The target is the uncharacterized protein MJ0298 from Methanocaldococcus jannaschii.

Target sequence: MKALILYKSIHHKNTEKIAKTIADELNADIYNIDKVSPDIIENYDLIGFGSGIYFGKHHKSIFKFLDKISKTNKKAFIFSTAGFPFLKSMFHKELRDKLKSKGFEILGEFCCKGYHTYGIFKLFGGLNKNHPNEDDIKKAKEFAKSILKN

Starting minibinder sequence: DRLEELLKGLPELYDYSYGMIKMRVDYYKESKESKKEEVLKNLIRLIKIFANAFKRLLEMIIKAIKEEQ

Modelled complex:
Amino acid sequence: MKALILYKSIHHKNTEKIAKTIADELNADIYNIDKVSPDIIENYDLIGFGSGIYFGKHHKSIFKFLDKISKTNKKAFIFSTAGFPFLKSMFHKELRDKLKSKGFEILGEFCCKGYHTYGIFKLFGGLNKNHPNEDDIKKAKEFAKSILKN
Amino acid sequence: DRLEELLKGLPELYDYSYGMIKMRVDYYKESKESKKEEVLKNLIRLIKIFANAFKRLLEMIIKAIKEEQ
């Protein structure tokens, strides 16, 4: 299965770190989603999509990319970094629905803590300092292995 | 100054916490009955996190007021 990871990472490289971990485990190609054209997915069987969570959902760049894609039967997975990863099911809802509308089969979803210093969290010295940490990396590797078993 | 920066934090924390809690409450109302217990547990966890955040901010404000002596 030839795998591709597309990510958007803005603050503290939270999502980039997770994306690289998953890509290494899957032996996947990896790109910043803003740096590639939508037709790149034609060369792959499995596409991972990931970003930080903004206003309760993935970064708009992910959705803009998907708007340019014709319907497909390829496989996908979803990942994110968030202030409150226990809310993953809600945070992923819009991307999950969008991928299904494009015909993707979603093999799994992953979310872990990311470090945030934006806005009010700066006053507290940040949220989730030192995250993603080694335990988060271990869980991302386990997630990638679970994707391979599909 | 430090105190004024902290005071501006109150409306920011309110806006952020309201947005997050509102989204989760709406999610709970739309959840299937078999999922409602889990969704509620996570909503309560979120509420407790913000309650503690407000407490910490107010403590920082009190400390800043005392330090202006």
């Amino acid at each position: 299965m030839k795998a591709l990871i597309l990510y958007k990472s803005i603050h503290h490289k939270n999502t980039e770190k997770i994306a690289k971990t998953i890509a290494d485990e899957l032996n996947a190609d990896i790109y910043n989603i803003d740096k590639v054209s939508p037709d790149i997915i034609e060369n792959y069987d499995l596409i991972g999509f990931g970003s930080g969570i903004y206003f309760g959902k993935h970064h708009k760049s992910i959705f803009k990319f998907l708007d340019k894609i014709s319907k497909t039967n390829k496989k996908a997975f979803i990942f994110s970094t968030a202030g409150f990863p226990f809310l993953k099911s809600m945070f992923h809802k819009e991307l999950r629905d969008k991928l299904k509308s494009k015909g993707f089969e979603i093999l799994g979803e992953f979310c872990c803590k990311g470090y945030h210093t934006y806005g009010i969290f700066k006053l507290f010295g940040g949220l989730n300092k030192n995250h993603p940490n080694e335990d988060d990396i271990k869980k991302a590797k386990e997630f990638a292995k679970s994707i391979l078993k599909n | 100054d430090r105190l004024e920066e902290l005071l501006k934090g109150l409306p920011e924390l309110y806006d952020y916490s309201y947005g997050m809690i509102k989204m989760r409450v709406d999610y709970y109302k739309e959840s299937k009955e078999s999922k409602k217990e889990e969704v509620l547990k996570n909503l309560i966890r979120l509420i407790k996190i913000f309650a503690n955040a407000f407490k910490r901010l107010l403590e920082m404000i009190i400390k800043a007021i005392k330090e202006e002596q």

All structures and outcomes described here are computed predictions, not measurements.

Predicted binding by the R45Q+E68M variant is as poor as that of the baseline, the starting design. Both replacements remove charges from the binder's second helix, but the binder has no reliable placement on the target before or after, and neither is kept.

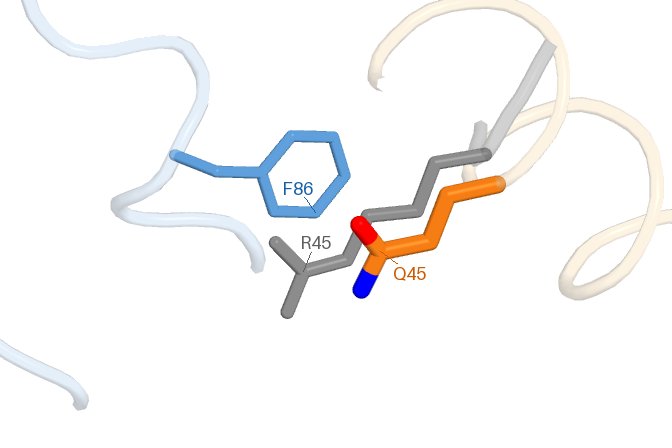
R45Q near target Phe86, with the old side chain in gray, the new one in orange and the target in blue. Only one of the repeated predictions is pictured each time, with dashes for its possible hydrogen bonds; some don't hold up in repeat predictions, and the text doesn't count them.

For R56Y, the predicted outcome is no change in affinity. An aromatic ring in place of this second-helix arginine still leaves the binding mode undefined, and the baseline stands.

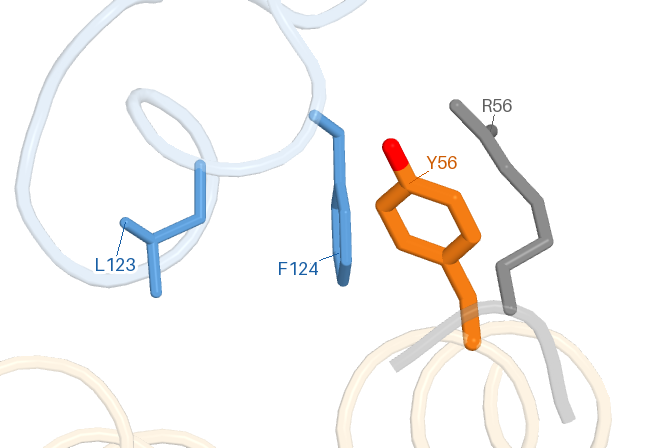
R56Y near target Leu123 and Phe124.

What M60F does to modelled binding is essentially nothing. A bulkier, more rigid hydrophobic side chain at this second-helix position does not settle the binder on the target, and it is dropped.

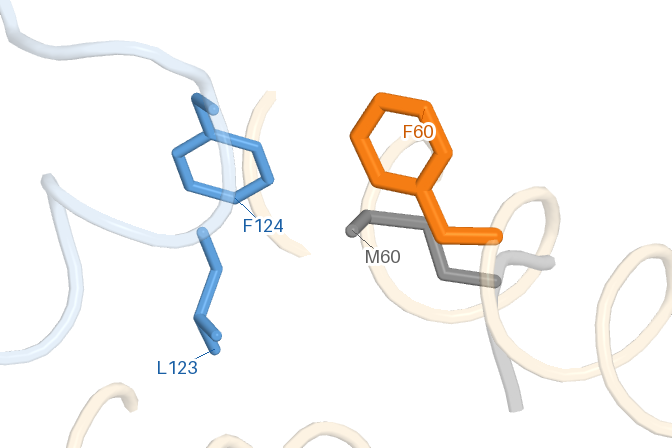
M60F near target Leu123 and Phe124.

Relative to the baseline, I49V+A53F makes the predicted interaction far stronger. The binder now adopts a defined position. On its second helix, Val49 rests against target Phe84, while Phe53, one turn along, meets target Phe121, Phe124 and Leu127. The ring plausibly fills a hydrophobic patch beyond alanine's reach, although its effect cannot be separated from that of shortening residue 49. This variant becomes the baseline.

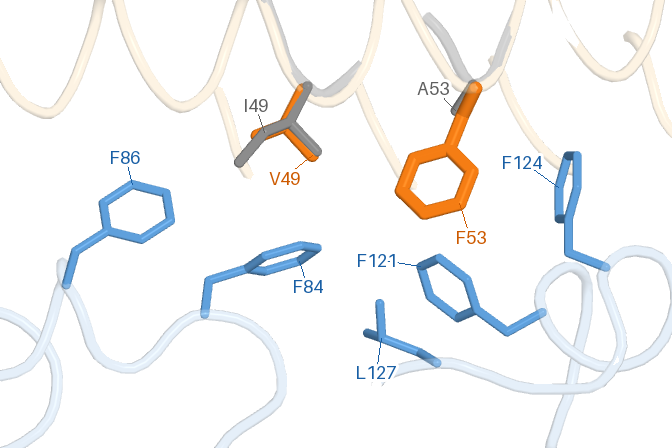
I49V+A53F with target Phe84, Phe86, Phe121, Phe124 and Leu127.

The computed verdict on D15N+R45E is greatly worsened binding. In the baseline, Asp15 on the binder's first helix has no consistent target contact, and binder Arg45 lies against target Phe86. The variant loses its defined placement altogether. These contacts do not explain so large a loss or show which replacement causes it, and both are discarded.

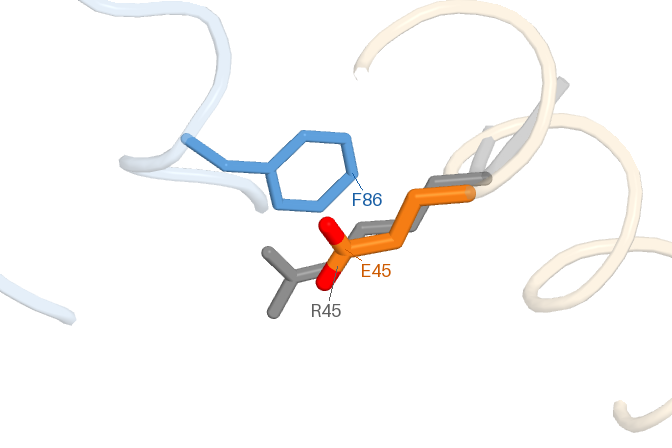
R45E beside target Phe86.

Predicted binding by the M20W+F53I variant trails far behind that of the baseline. Met20, on the binder's first helix, normally contacts target Phe84 and Phe91, while binder Phe53 engages target Phe121, Phe124 and Leu127. With both replaced, no reliable binding mode remains. Tryptophan may be too bulky for the methionine's space, or isoleucine may be unable to cover the surface that the ring does. Neither is kept.

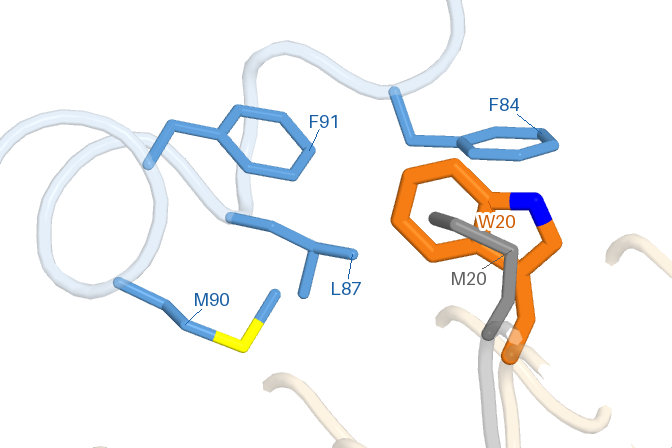
M20W with target Phe84, Leu87, Met90 and Phe91.

For R24Q, the prediction is a gain of affinity. This first-helix residue touches target Leu87 and Met90 as either arginine or glutamine, and a shorter, neutral side chain may suit those nonpolar neighbors better. Elsewhere, binder Tyr27 gains a hydrogen bond to the backbone of target Ser89, and binder Phe53 reaches target Phe84, suggesting a small adjustment in how the helices sit. R24Q joins the baseline.

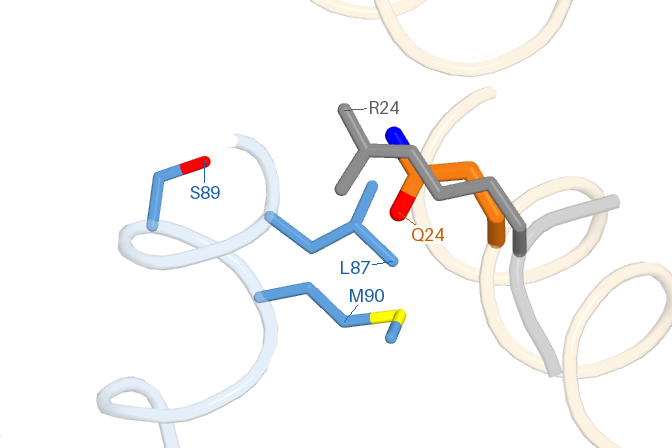
R24Q with target Leu87, Ser89 and Met90.

The effect of R45Q+F53Y on predicted binding is negligible. Binder Gln45 preserves the contact with target Phe86. Binder Tyr53 keeps target Phe121 and Phe124 but gives up Phe84 and Leu127. Meanwhile, binder Met20 trades target Phe84 for Leu87, and binder Glu30 meets target Lys93. These gains and losses may balance, and the baseline is unchanged.

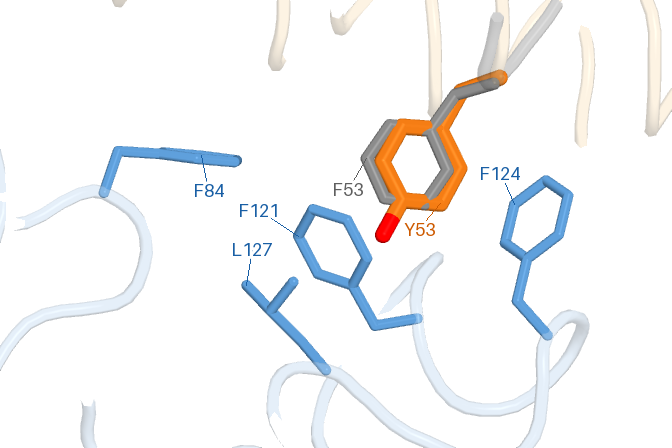
F53Y with target Phe84, Phe121, Phe124 and Leu127.

Relative to the baseline, M23K+R45K makes the modelled interaction slightly weaker. Lys23, on the binder's first helix, retains methionine's contacts with target Phe55, Gly56 and Met90 and adds a hydrogen bond to the Phe55 backbone. Binder Lys45 still touches target Phe86, while binder Phe53 loses target Leu127. The cost of partly burying a charge at position 23 may outweigh the new bond, though that replacement is not tested alone. The pair is set aside.

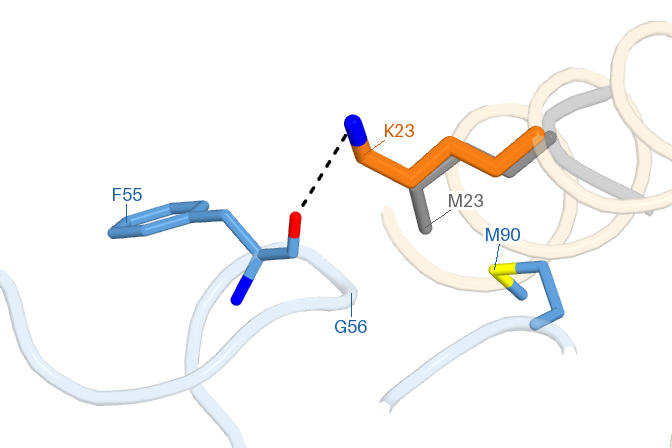
M23K with target Phe55, Gly56 and Met90.

The computed verdict on G9Y+R45I is worsened binding. Gly9, on the binder's first helix, only grazes target Ile120 and Leu123, whereas tyrosine presses against both. Binder Ile45 keeps the contact with target Phe86. Nearby contacts reshuffle: target Leu123 exchanges binder Glu5 for Leu6, and target Ile120 exchanges binder Glu12 for Tyr16, which leaves target Phe84. The added ring may disturb existing packing, but isoleucine could also contribute. Neither is retained.

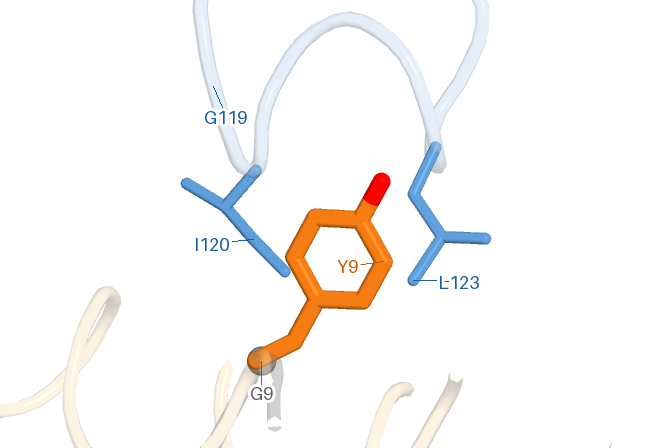
G9Y with target Gly119, Ile120 and Leu123.

Predicted binding by the variant with R45Q alone resembles that of the baseline. Glutamine lies against target Phe86 as arginine does, suggesting that this contact needs no positive charge. Binder Met20 gains target Leu87, while binder Glu12, Tyr16 and Phe53 lose target Ile120, Phe84 and Leu127, respectively. The baseline keeps its arginine.

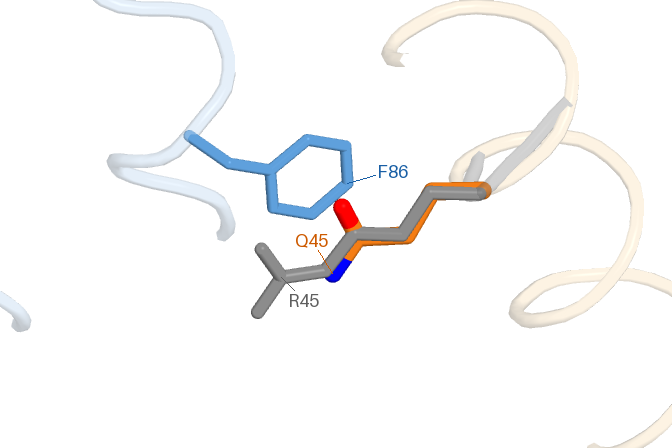
R45Q beside target Phe86.

For N42D+R45Q, the predicted outcome is a slight gain of affinity. Asn42, on the binder's second helix, contacts target Phe86 and hydrogen-bonds to its backbone, whereas aspartate only brushes target Phe86, Leu87 and Ser89. Binder Gln45 stays against target Phe86, and binder Met20 again gains target Leu87. Because R45Q alone is neutral, the benefit appears to come from N42D, at least in this pairing, although the contacts do not explain it. Both replacements enter the baseline.

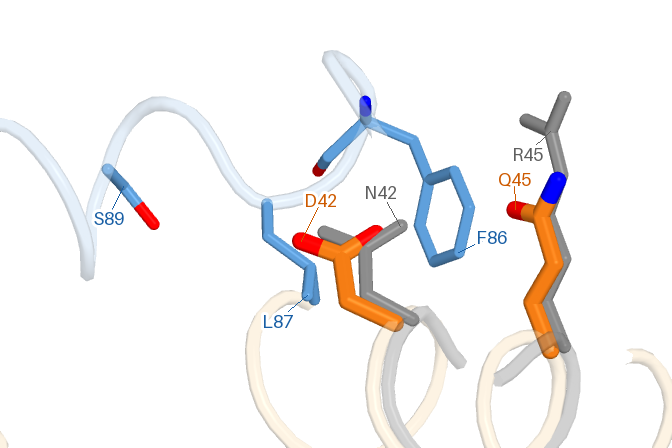
N42D+R45Q with target Phe86, Leu87 and Ser89.

What E5V+D42T does to predicted binding is reduce it. Glu5, early in the binder's first helix, rests on target Leu123, which valine scarcely reaches. Binder Thr42 retains only glancing contact with target Phe86 and Leu87. The shorter reach at position 5, the removal of two negative charges or the lower helix propensity of these beta-branched residues could each matter. The variant is discarded.

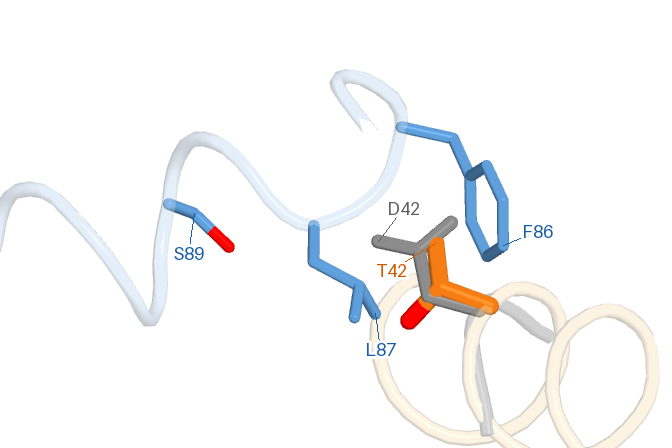
D42T with target Phe86, Leu87 and Ser89.

Relative to the baseline, F53Y makes the modelled interaction neither stronger nor weaker. Tyrosine maintains contact with target Phe121 and Phe124, while both this position and binder Met20 lose target Phe84. The shared aromatic ring therefore seems to be the useful feature, with the hydroxyl offering no net advantage. The baseline keeps phenylalanine.

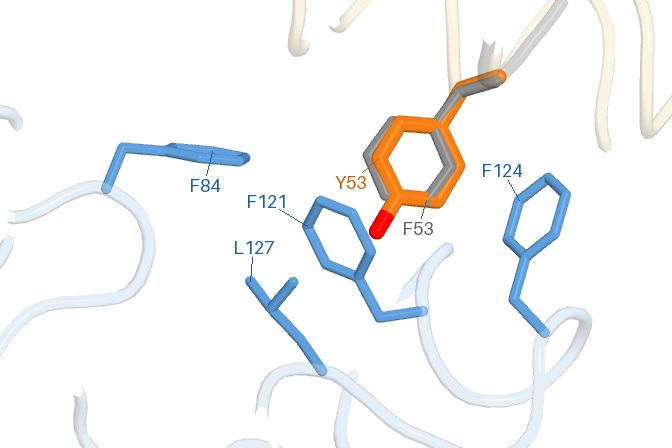
F53Y with target Phe84, Phe121, Phe124 and Leu127.

The computed verdict on Q45E is steady binding. Glutamate still lies against target Phe86, and binder Tyr16 takes over from Glu12 in touching target Ile120. A negative charge is thus tolerated here, which suggests that the loss with D15N+R45E involves D15N or the different sequence background. Q45E is not carried forward.

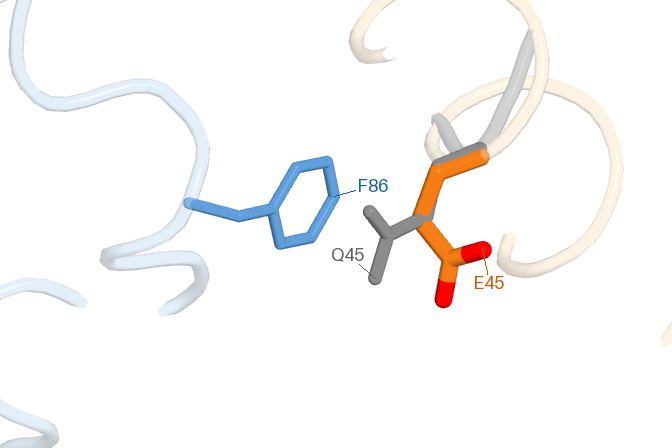
Q45E beside target Phe86.

Predicted binding by the E5W+M23F variant slightly trails that of the baseline. Binder Trp5 keeps the contact with target Leu123, and binder Phe23 keeps those with target Phe55, Gly56 and Met90. Binder Met60 gains target Leu123, but binder Met20 loses target Phe84. The rings reach no new partners and may fit less comfortably than the flexible side chains they replace. Neither is adopted.

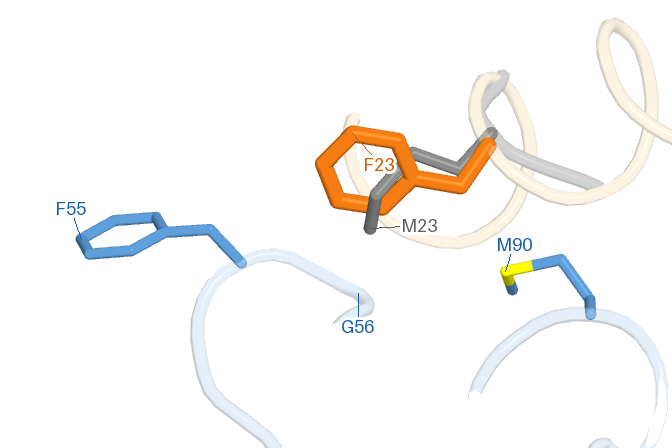
M23F with target Phe55, Gly56 and Met90.

The best design overall carries R24Q+N42D+R45Q+I49V+A53F. It has a confidently modelled interface and is predicted to bind far better than the starting design.

Final sequence: DRLEELLKGLPELYDYSYGMIKMQVDYYKESKESKKEEVLKDLIQLIKVFANFFKRLLEMIIKAIKEEQ

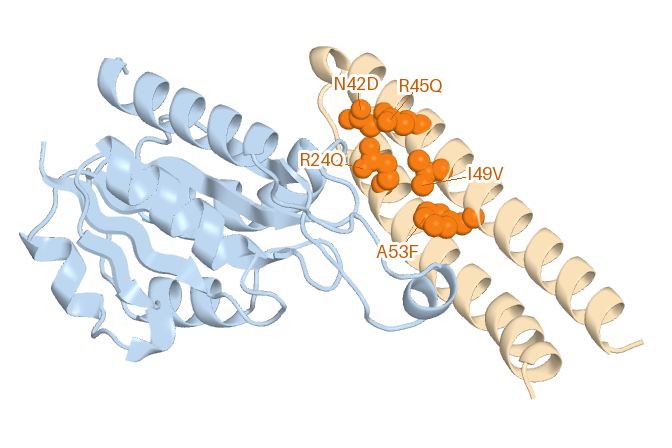
The final complex, with the target in pale blue, the binder in pale orange and the side chains that differ from the start as orange spheres.

The predictions favor a binder that covers the target's phenylalanine-rich surface with nonpolar side chains from both helices. On the binder's second helix, they favor Val49, against target Phe84 and Phe86, together with phenylalanine or tyrosine at position 53, against target Phe121 and Phe124. Binder Leu46 and Phe50 add coverage of the target's Phe84–Leu87 loop, while binder Arg56, Leu57 and Met60 gather around target Phe124.

On the binder's first helix, Tyr16 bridges target Phe84 and Phe121, flexible methionines appear to suit positions 20 and 23, and glutamine is preferred to arginine at 24. Binder Glu5, Glu12 and Leu13 cover target Leu123 and Ile120 at one end. At the other, binder Tyr27 hydrogen-bonds to the backbone of target Ser89, and binder Glu30 forms a salt bridge with target Lys93. Beside target Phe86, binder position 45 accepts arginine, glutamine or glutamate in a suitable background, and aspartate is slightly favored at 42.

The replacements to avoid are less certain, because each comes from a paired variant. The predictions disfavor designs that put large rings at binder positions 5, 9, 20 or 23, lysine at 23, asparagine at 15, or beta-branched residues at 5, 42 or 53.